# Side-chain swaps in a nanobody against glutaredoxin

The starting design was a nanobody modelled against a glutaredoxin from the Terrabacteria group.

Target sequence: MDNLKLYVSTVCPFCKKVERFIKKNNIEGIEITNIDFNSDARDVLVEKGGKKQVPALDLGNKIMYESDDIIDFLGNRE

Starting nanobody: AVQLQASGGGFVQPGGSLRLSCAASGFTRSISGMGWFRQAPGKEREFVSAIILSDGTPYYADSVKGRFTISRDNSKNTVYLQMNSLRAEDTATYYCAAYVEPRDGRNQTQMYWGQGTQVTVSS

The predicted pose of the binder on its target:
């Protein structure tokens, strides 16, 4: 199972931009986790990415920040 | 450096009220929202409430809807959490948080944490 994890937060306009892109383009395999409600996920994000910053895409071995970069990655995923 | 100065914690009886304040300093025009988290012993830290500073749209965790009200005073860079009808389950350390866009950052939101203030609801 190659699900990617997208970290989001409650007050996050750029997270909403990524979520809208995912919905509009019917992108599958993305598990969305709101770090406001999940302290374990929040700790993983800081440990792997070094920043408490959202949106963030967990690629398994690294964290991708920046909503436009995330959108580009998801749109070109095969 | 970003600073979040929280006040208003204390002891209160069940059914009572407290008002938390959090004042932000060291920020520029990049704060998109402010809010509160809480953590009781033996529990996960949980979201309580947040407010978008530009338009005042509030968000609440289900556990506090109808009892807590978040508000803002942009002239003071301050948010308030009015906590009514307090219950023993509301006992926790309450942390002020800020949701900040970097100066160049239309693409991301950074979170900053304030110091905790203790709220104790005792029978």
């Amino acid at each position: 199972m190659d699900n990617l994890k997208l970290y989001v937060s409650t007050v996050c306009p750029f997270c909403k931009k990524v979520e809208r892109f995912i919905k509009k383009n019917n992108i599958e395999g993305i598990e969305i986790t709101n770090i406001d409600f999940n302290s374990d996920a929040r700790d993983v994000l800081v440990e792997k990415g070094g920043k408490k910053q959202v949106p963030a895409l967990d690629l398994g071995n690294k964290i991708m920040y920046e909503s436009d970069d995330i959108i580009d990655f998801l749109g070109n995923r095969e | 450096a970003v600073q979040l100065q929280a006040s208003g914690g204390g002891f209160v009886q069940p059914g009572g009220s407290l008002r938390l304040s959090c004042a932000a300093s060291g920020f520029t025009r990049s704060i998109s929202g402010m809010g509160w988290f809480r953590q009781a012993p033996g529990k996960e830290r949980e979201f309580v409430s947040a407010i978008i500073l530009s338009d005042g749209t509030p968000y609440y965790a289900d556990s506090v809807k109808g009892r807590f009200t978040i508000s803002r005073d942009n002239s003071k860079n301050t948010v308030y959490l009015q906590m009514n009808s307090l219950r023993a389950e509301d006992t926790a350390t309450y942390y002020c948080a800020a949701y900040v866009e970097p100066r160049d950052g239309r693409n991301q939101t950074q979170m900053y944490w304030g110091q905790g203030t203790q709220v104790t609801v005792s029978s």

All structures and binding outcomes here were predicted, with no experimental affinity data behind them. Residues are numbered sequentially along each chain, without an antibody numbering scheme.

The nanobody's CDR3 loop lay along the target, with Asn107, Thr109 and Met111 making backbone-to-backbone hydrogen bonds to target Ser67, Val54 and Lys52, respectively. Gln108 and Gln110 hydrogen-bonded to target Gln53, while Tyr99 touched target Val11 and bonded to Asp36. Outside CDR3, the binder's Phe37, Phe47, Tyr59 and Trp113 covered a target patch formed by Thr10, Asp36, Phe37 and Arg42.

## Glutamate 101 to aspartate, glycine 105 to tyrosine

This mutant left predicted binding essentially unchanged. Glu101 had rested against target Phe14, which the shorter aspartate only grazed, and Tyr105, like the glycine, found no lasting partner. The starting design remained the current lead.

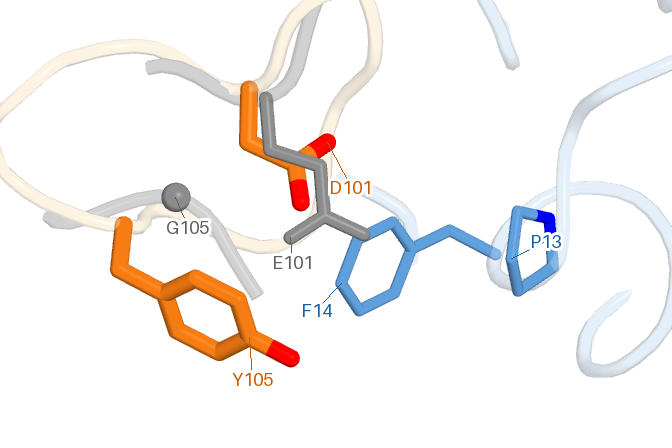
Glutamate 101 to aspartate and glycine 105 to tyrosine, with old side chains in gray, new ones in orange, and target Pro13 and Phe14 in blue. Here and below, any dashes link polar atoms that lie close in one sampled model; the text follows the consensus of the predictions, so the two can differ.

## Serine 32 to leucine, glutamine 108 to serine

The pair ranked better and became the current lead. Ser32 had only brushed target Val11, whereas leucine settled against target Pro13. Ser108 preserved glutamine's hydrogen bond and packing with target Gln53. The added nonpolar contact may explain the gain, though neither swap was tested alone.

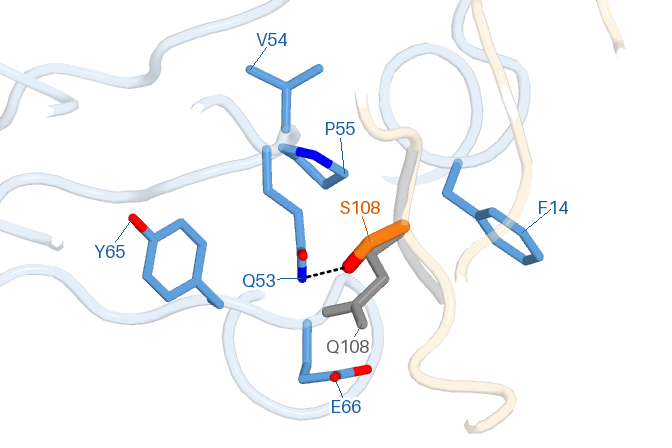
Glutamine 108 to serine, with target Gln53, Val54 and Glu66.

## Glutamate 101 to alanine, threonine 109 to isoleucine

These swaps were predicted to be tolerated, without benefit, and were not kept. Neither glutamate nor alanine at 101 held a steady contact. Ile109 added target Phe14 to its contact with Cys12 and retained the bond to target Val54, which needed only backbone atoms.

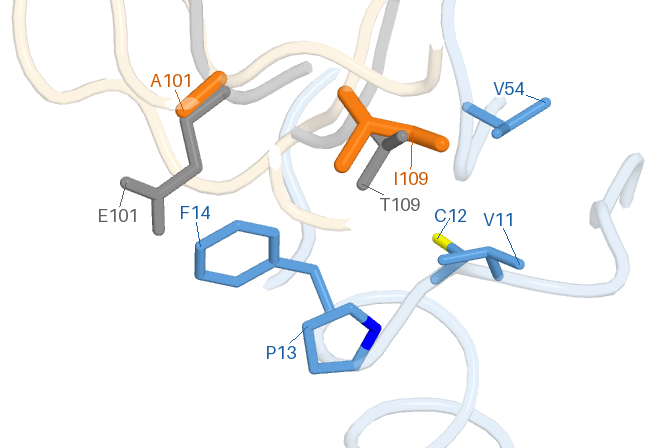
Threonine 109 to isoleucine and glutamate 101 to alanine, with target Cys12, Phe14 and Val54.

## Leucine 32 to methionine

Methionine ranked about level with leucine, which stayed. The longer side chain reached target Phe14 as well as Pro13, but binder Gln110 lost its hold on target Gln53. Either hydrophobic residue seemed adequate here.

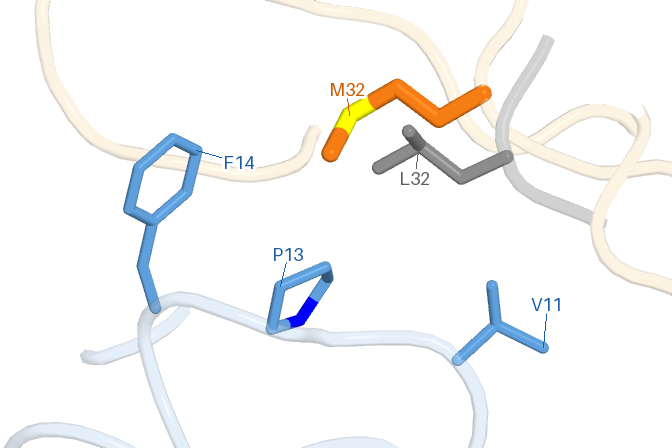
Leucine 32 to methionine, with target Val11, Pro13 and Phe14.

## Asparagine 107 to aspartate, serine 108 to arginine

Predicted binding was reduced, and both swaps were dropped. Asn107 had hydrogen-bonded to target Asp68, and Ser108 to target Gln53. The mutant could not be placed reliably, so repulsion between Asp107 and the target's acidic Glu66 and Asp68 remained only a possibility.

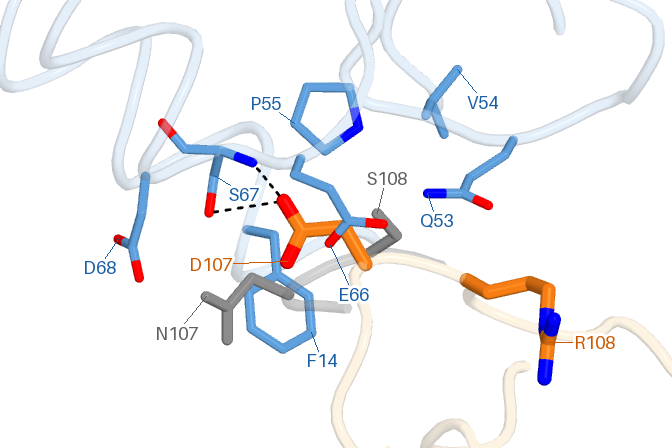
Asparagine 107 to aspartate and serine 108 to arginine, with target Gln53, Glu66 and Asp68.

## Threonine 109 to histidine

This mutant was expected to be a far weaker binder than the current lead. Threonine had nestled against target Cys12 while its backbone bonded to target Val54. No dependable pose emerged with histidine. Since isoleucine had been tolerated, the site may accept a branched side chain more readily than a ring.

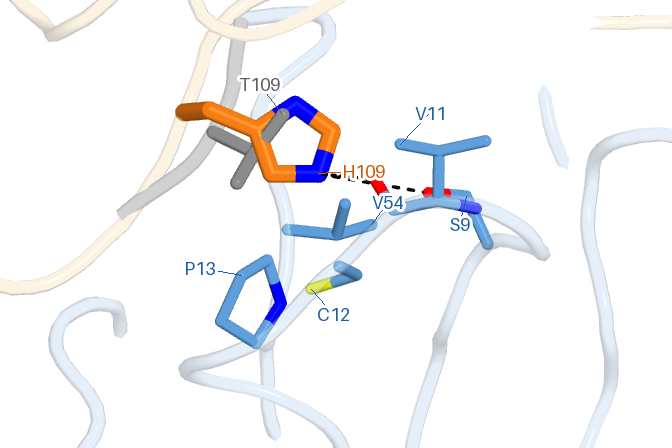
Threonine 109 to histidine, with target Cys12 and Val54.

## Tyrosine 99 to isoleucine, proline 102 to leucine

Together these were predicted to be severely damaging and were discarded. Tyr99 had contacted target Val11 and bonded to Asp36, while Pro102 only skimmed target Gln53. The mutant's placement was uncertain, but losing either tyrosine's hydroxyl or proline's restraint on the loop could have mattered.

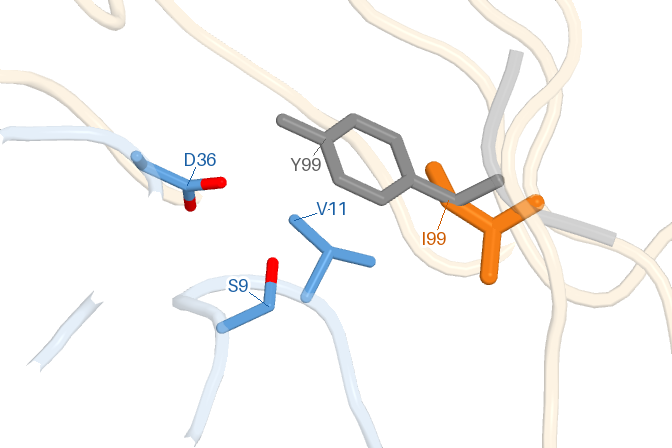
Tyrosine 99 to isoleucine, with target Ser9, Val11 and Asp36.

## Methionine 111 to isoleucine

The swap was predicted to stabilize the complex and joined the current lead. Isoleucine kept methionine's backbone bond and packing with target Lys52 and also leaned on target Ile35. A compact, less flexible hydrophobic side chain probably fitted this spot more snugly.

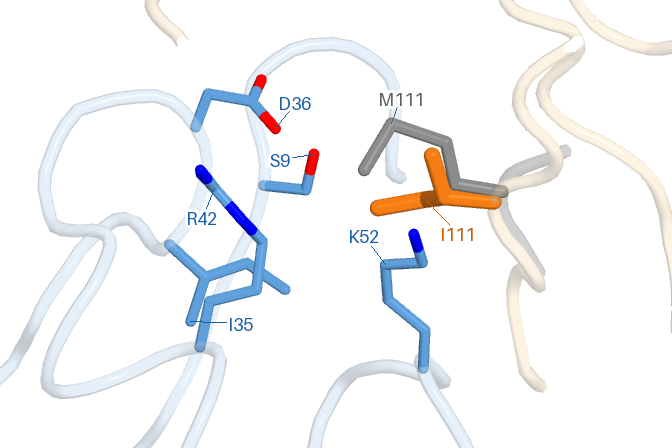
Methionine 111 to isoleucine, with target Ile35 and Lys52.

## Glutamate 101 to arginine

Predicted binding improved, and arginine was carried forward. Glutamate had no stable partner in the current lead, whereas arginine lay against target Phe14. Aromatic rings interact well with long, positive side chains, which may be why the aspartate and alanine mutants had offered no similar gain.

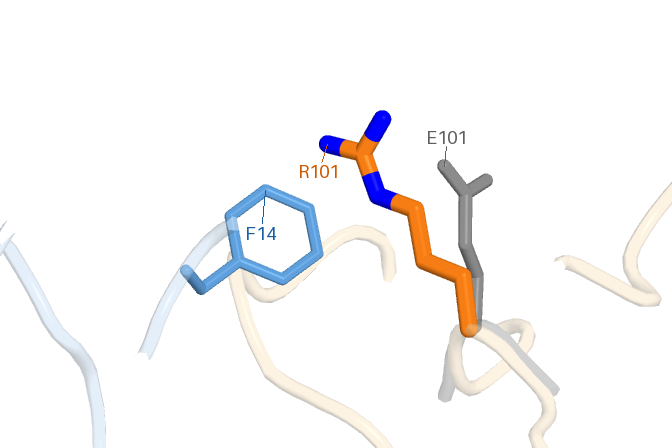
Glutamate 101 to arginine, with target Phe14.

## Arginine 29 to serine, isoleucine 52 to threonine

This mutant ranked better and took over as the current lead. Position 29 had no steady target contact before or after. Thr52 largely gave up isoleucine's contact with target Val11, which binder Tyr59 now touched. These small shifts did not clearly explain the gain.

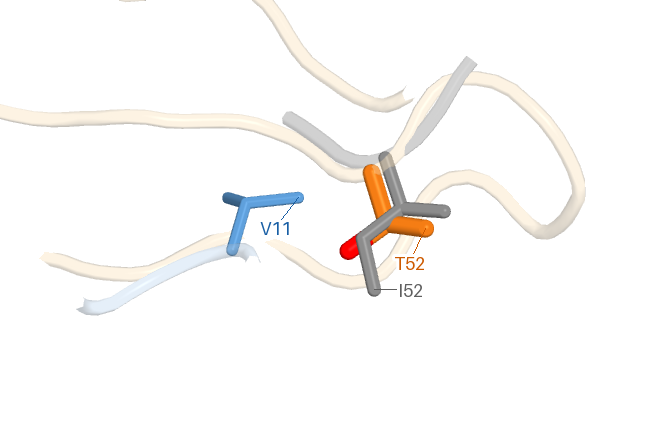
Isoleucine 52 to threonine, with target Val11.

## Asparagine 107 to isoleucine

Isoleucine was predicted to destabilize the complex greatly and was not kept. Backbone bonds to target Glu66 and Ser67 survived, as did contact with Phe14, but the hydrogen bond to target Asp68 vanished. A nonpolar side chain probably suited this acidic patch less well than asparagine's amide.

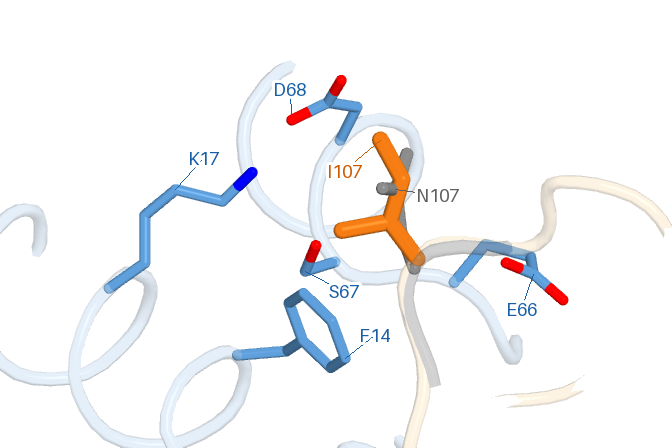
Asparagine 107 to isoleucine, with target Phe14, Glu66, Ser67 and Asp68.

## Proline 102 to aspartate, isoleucine 111 to tyrosine

The pair ranked far worse than the current lead. Position 102 still hardly reached target Gln53. Tyr111 kept isoleucine's contacts, added packing with target Ile35 and Asp36, and hydrogen-bonded to the latter. The contacts did not explain the loss, though crowding by the ring or a looser loop might have contributed.

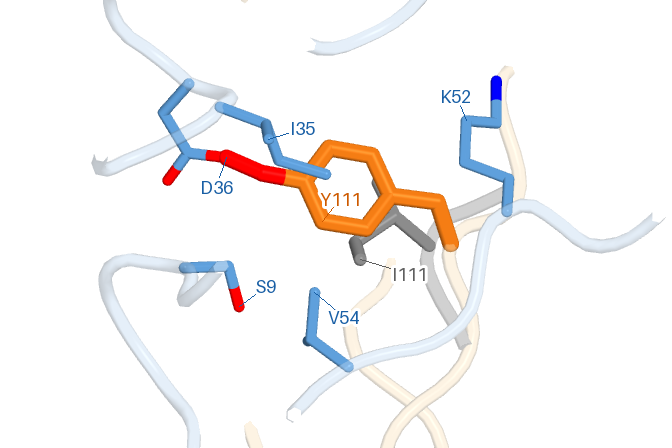
Isoleucine 111 to tyrosine, with target Ser9, Ile35, Asp36 and Lys52.

## Tyrosine 99 to alanine, asparagine 107 to tyrosine

Predicted binding was sharply reduced, so the current lead stood. Ala99 still touched target Val11 but lost hold of Asp36, while Tyr107 kept the backbone bonds without asparagine's bond to target Asp68. Either lost polar interaction could have been costly.

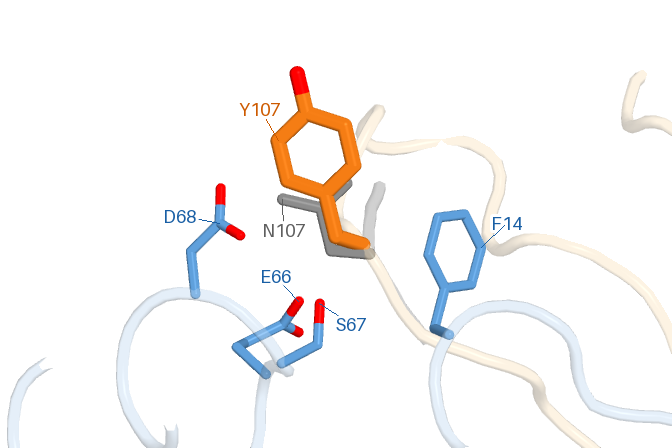
Asparagine 107 to tyrosine, with target Glu66, Ser67 and Asp68.

## Tyrosine 59 to isoleucine, isoleucine 111 to histidine

A much weaker binder was expected from these swaps, and neither was retained. Ile59 held on to target Thr10 but lost Val11. His111 kept the backbone bond to target Lys52, touched Ile35, and replaced packing against target Ser9 with a hydrogen bond. As with tyrosine, a polar ring may have fitted poorly at 111, though both came with a second swap.

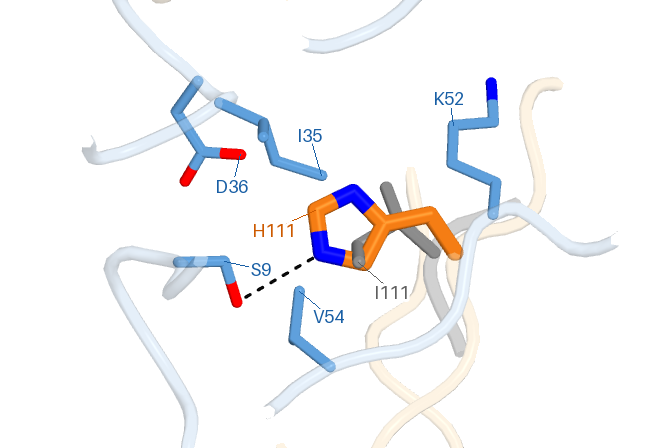
Isoleucine 111 to histidine, with target Ser9, Ile35 and Lys52.

## Glycine 105 to phenylalanine, arginine 106 to glutamate

This combination was predicted to be advantageous and became the current lead. Where glycine had made no lasting contact, Phe105 spread across target Lys51, Gln53 and Glu66, plausibly covering the carbon stretches of their side chains. Arg106 had only grazed target Phe14, whereas Glu106 bonded through its backbone to target Glu66.

Binder Asn107 also shifted, packing against target Glu66 and Ser67 while losing its Phe14 contact and its bond to Asp68, so that bond was evidently dispensable here. Neither swap could be credited alone.

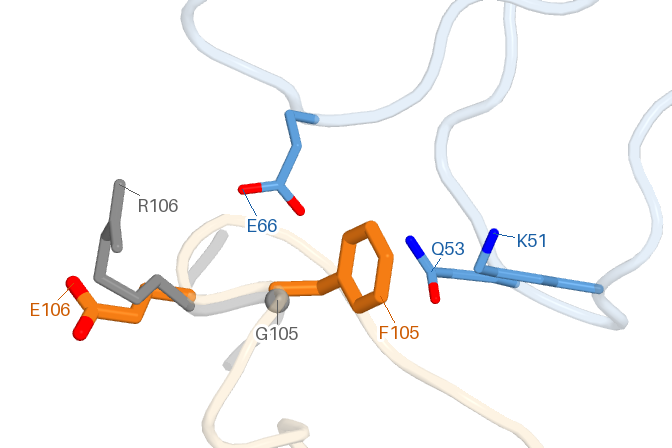
Glycine 105 to phenylalanine and arginine 106 to glutamate, with target Lys51, Gln53 and Glu66.

## Tyrosine 99 to arginine

Arginine ranked far worse and was dropped. It formed a salt bridge with target Asp36 and a hydrogen bond to target Ser9, but tyrosine's packing against Val11 and Asp36 disappeared. Binder Thr109 and Trp113 lost packing too. Charge pairing apparently could not replace the ring's fit.

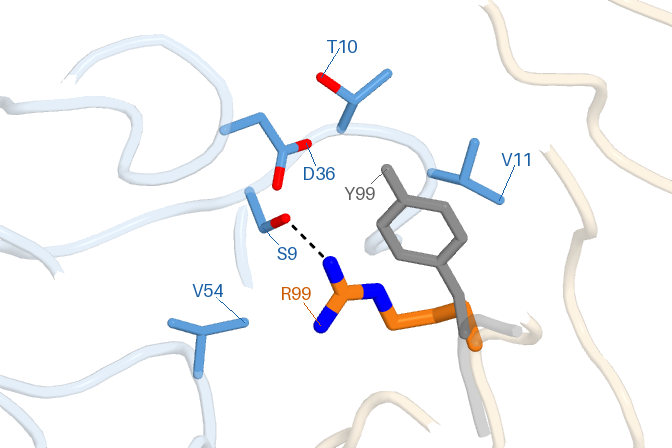
Tyrosine 99 to arginine, with target Ser9, Val11 and Asp36.

## Tyrosine 99 to valine

With valine, predicted binding was greatly reduced, so tyrosine stayed. The short side chain touched target Val11 but no longer reached target Asp36. Read alongside arginine, this suggested that the position needed both nonpolar packing and a polar tip.

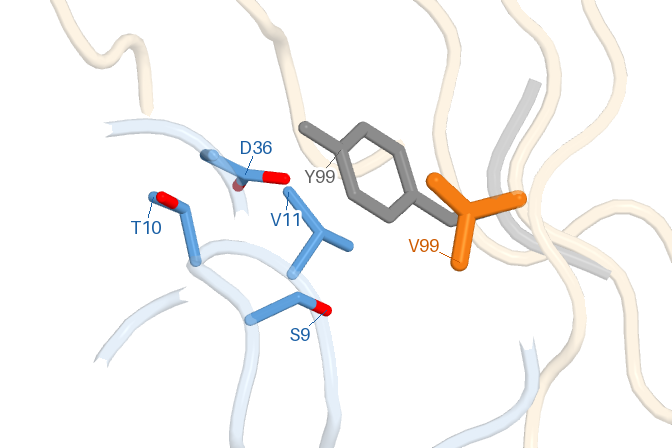
Tyrosine 99 to valine, with target Val11 and Asp36.

## Threonine 52 to arginine, asparagine 107 to threonine

These swaps were predicted to destabilize the complex severely and were set aside. Arg52 pressed on target Val11, which threonine had only brushed, and Thr107 added hydrogen bonds around target Glu66, Ser67 and Asp68. However, binder Phe105 lost its packing, and binder Glu106 came close to the like-charged target Glu66. Those indirect costs may have outweighed the local gains.

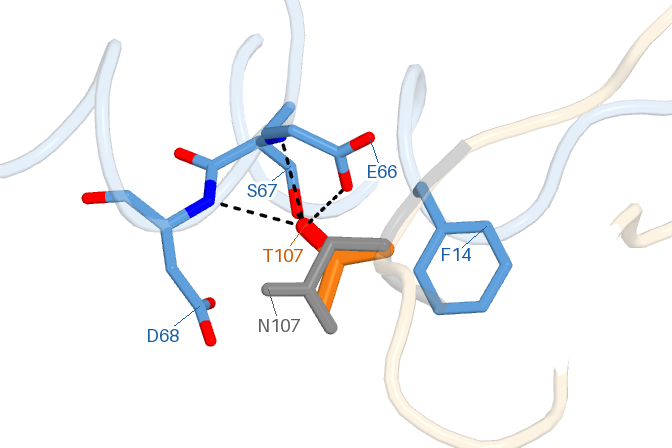
Asparagine 107 to threonine, with target Glu66, Ser67 and Asp68.

## Glycine 33 to isoleucine

The swap was predicted to be highly damaging, and glycine was retained. Isoleucine sat against target Val11, which glycine had scarcely touched, but binder Leu32, Glu44 and Arg45 lost contacts with target Pro13, Ser39 and Arg42, respectively. The added bulk probably nudged the nanobody out of position.

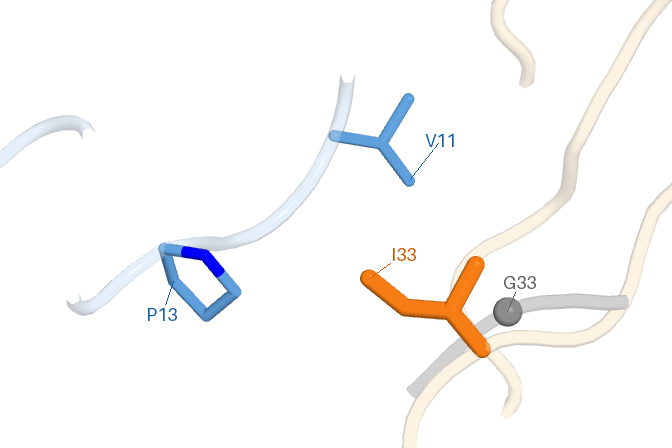
Glycine 33 to isoleucine, with target Val11 and Pro13.

## The final design and what the predictions favored

The best design overall ranked far better than the start. It carried Ser29, Leu32, Thr52, Arg101, Phe105, Glu106, Ser108 and Ile111.

Final nanobody: AVQLQASGGGFVQPGGSLRLSCAASGFTSSILGMGWFRQAPGKEREFVSAITLSDGTPYYADSVKGRFTISRDNSKNTVYLQMNSLRAEDTATYYCAAYVRPRDFENSTQIYWGQGTQVTVSS

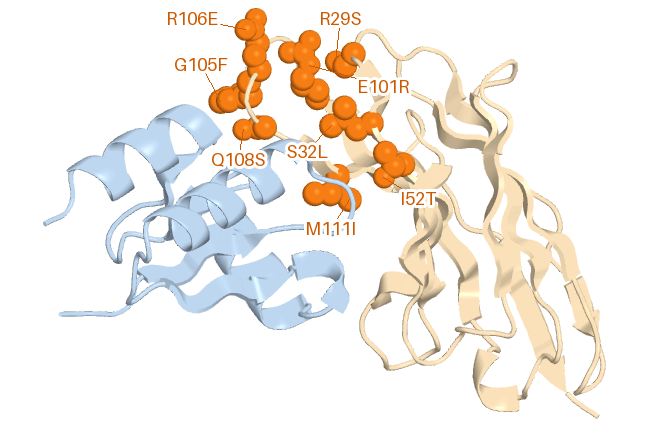
The final complex, with the target in pale blue, the binder in pale orange, and side chains that differ from the start as orange spheres.

The predictions favored a CDR3 whose backbone at 107, 109 and 111 paired with target Ser67, Val54 and Lys52. Along that stretch they preferred asparagine's neutral amide at 107, a branched threonine or isoleucine at 109, and a compact, hydrophobic isoleucine at 111. Tyrosine at 99 served both target Val11 and Asp36, and arginine at 101 suited target Phe14. Leucine or methionine at 32 beside target Pro13, and phenylalanine at 105 together with Glu106, were also favored, although those gains came from paired swaps.

The predictions argued against bulk at binder position 33, histidine at 109, every tested replacement of Tyr99 or Asn107 and, less certainly, polar rings at 111. Extra hydrogen bonds or a salt bridge did not by themselves improve predicted binding. The favored side chains fitted their own patch of the target while leaving the rest of the nanobody seated.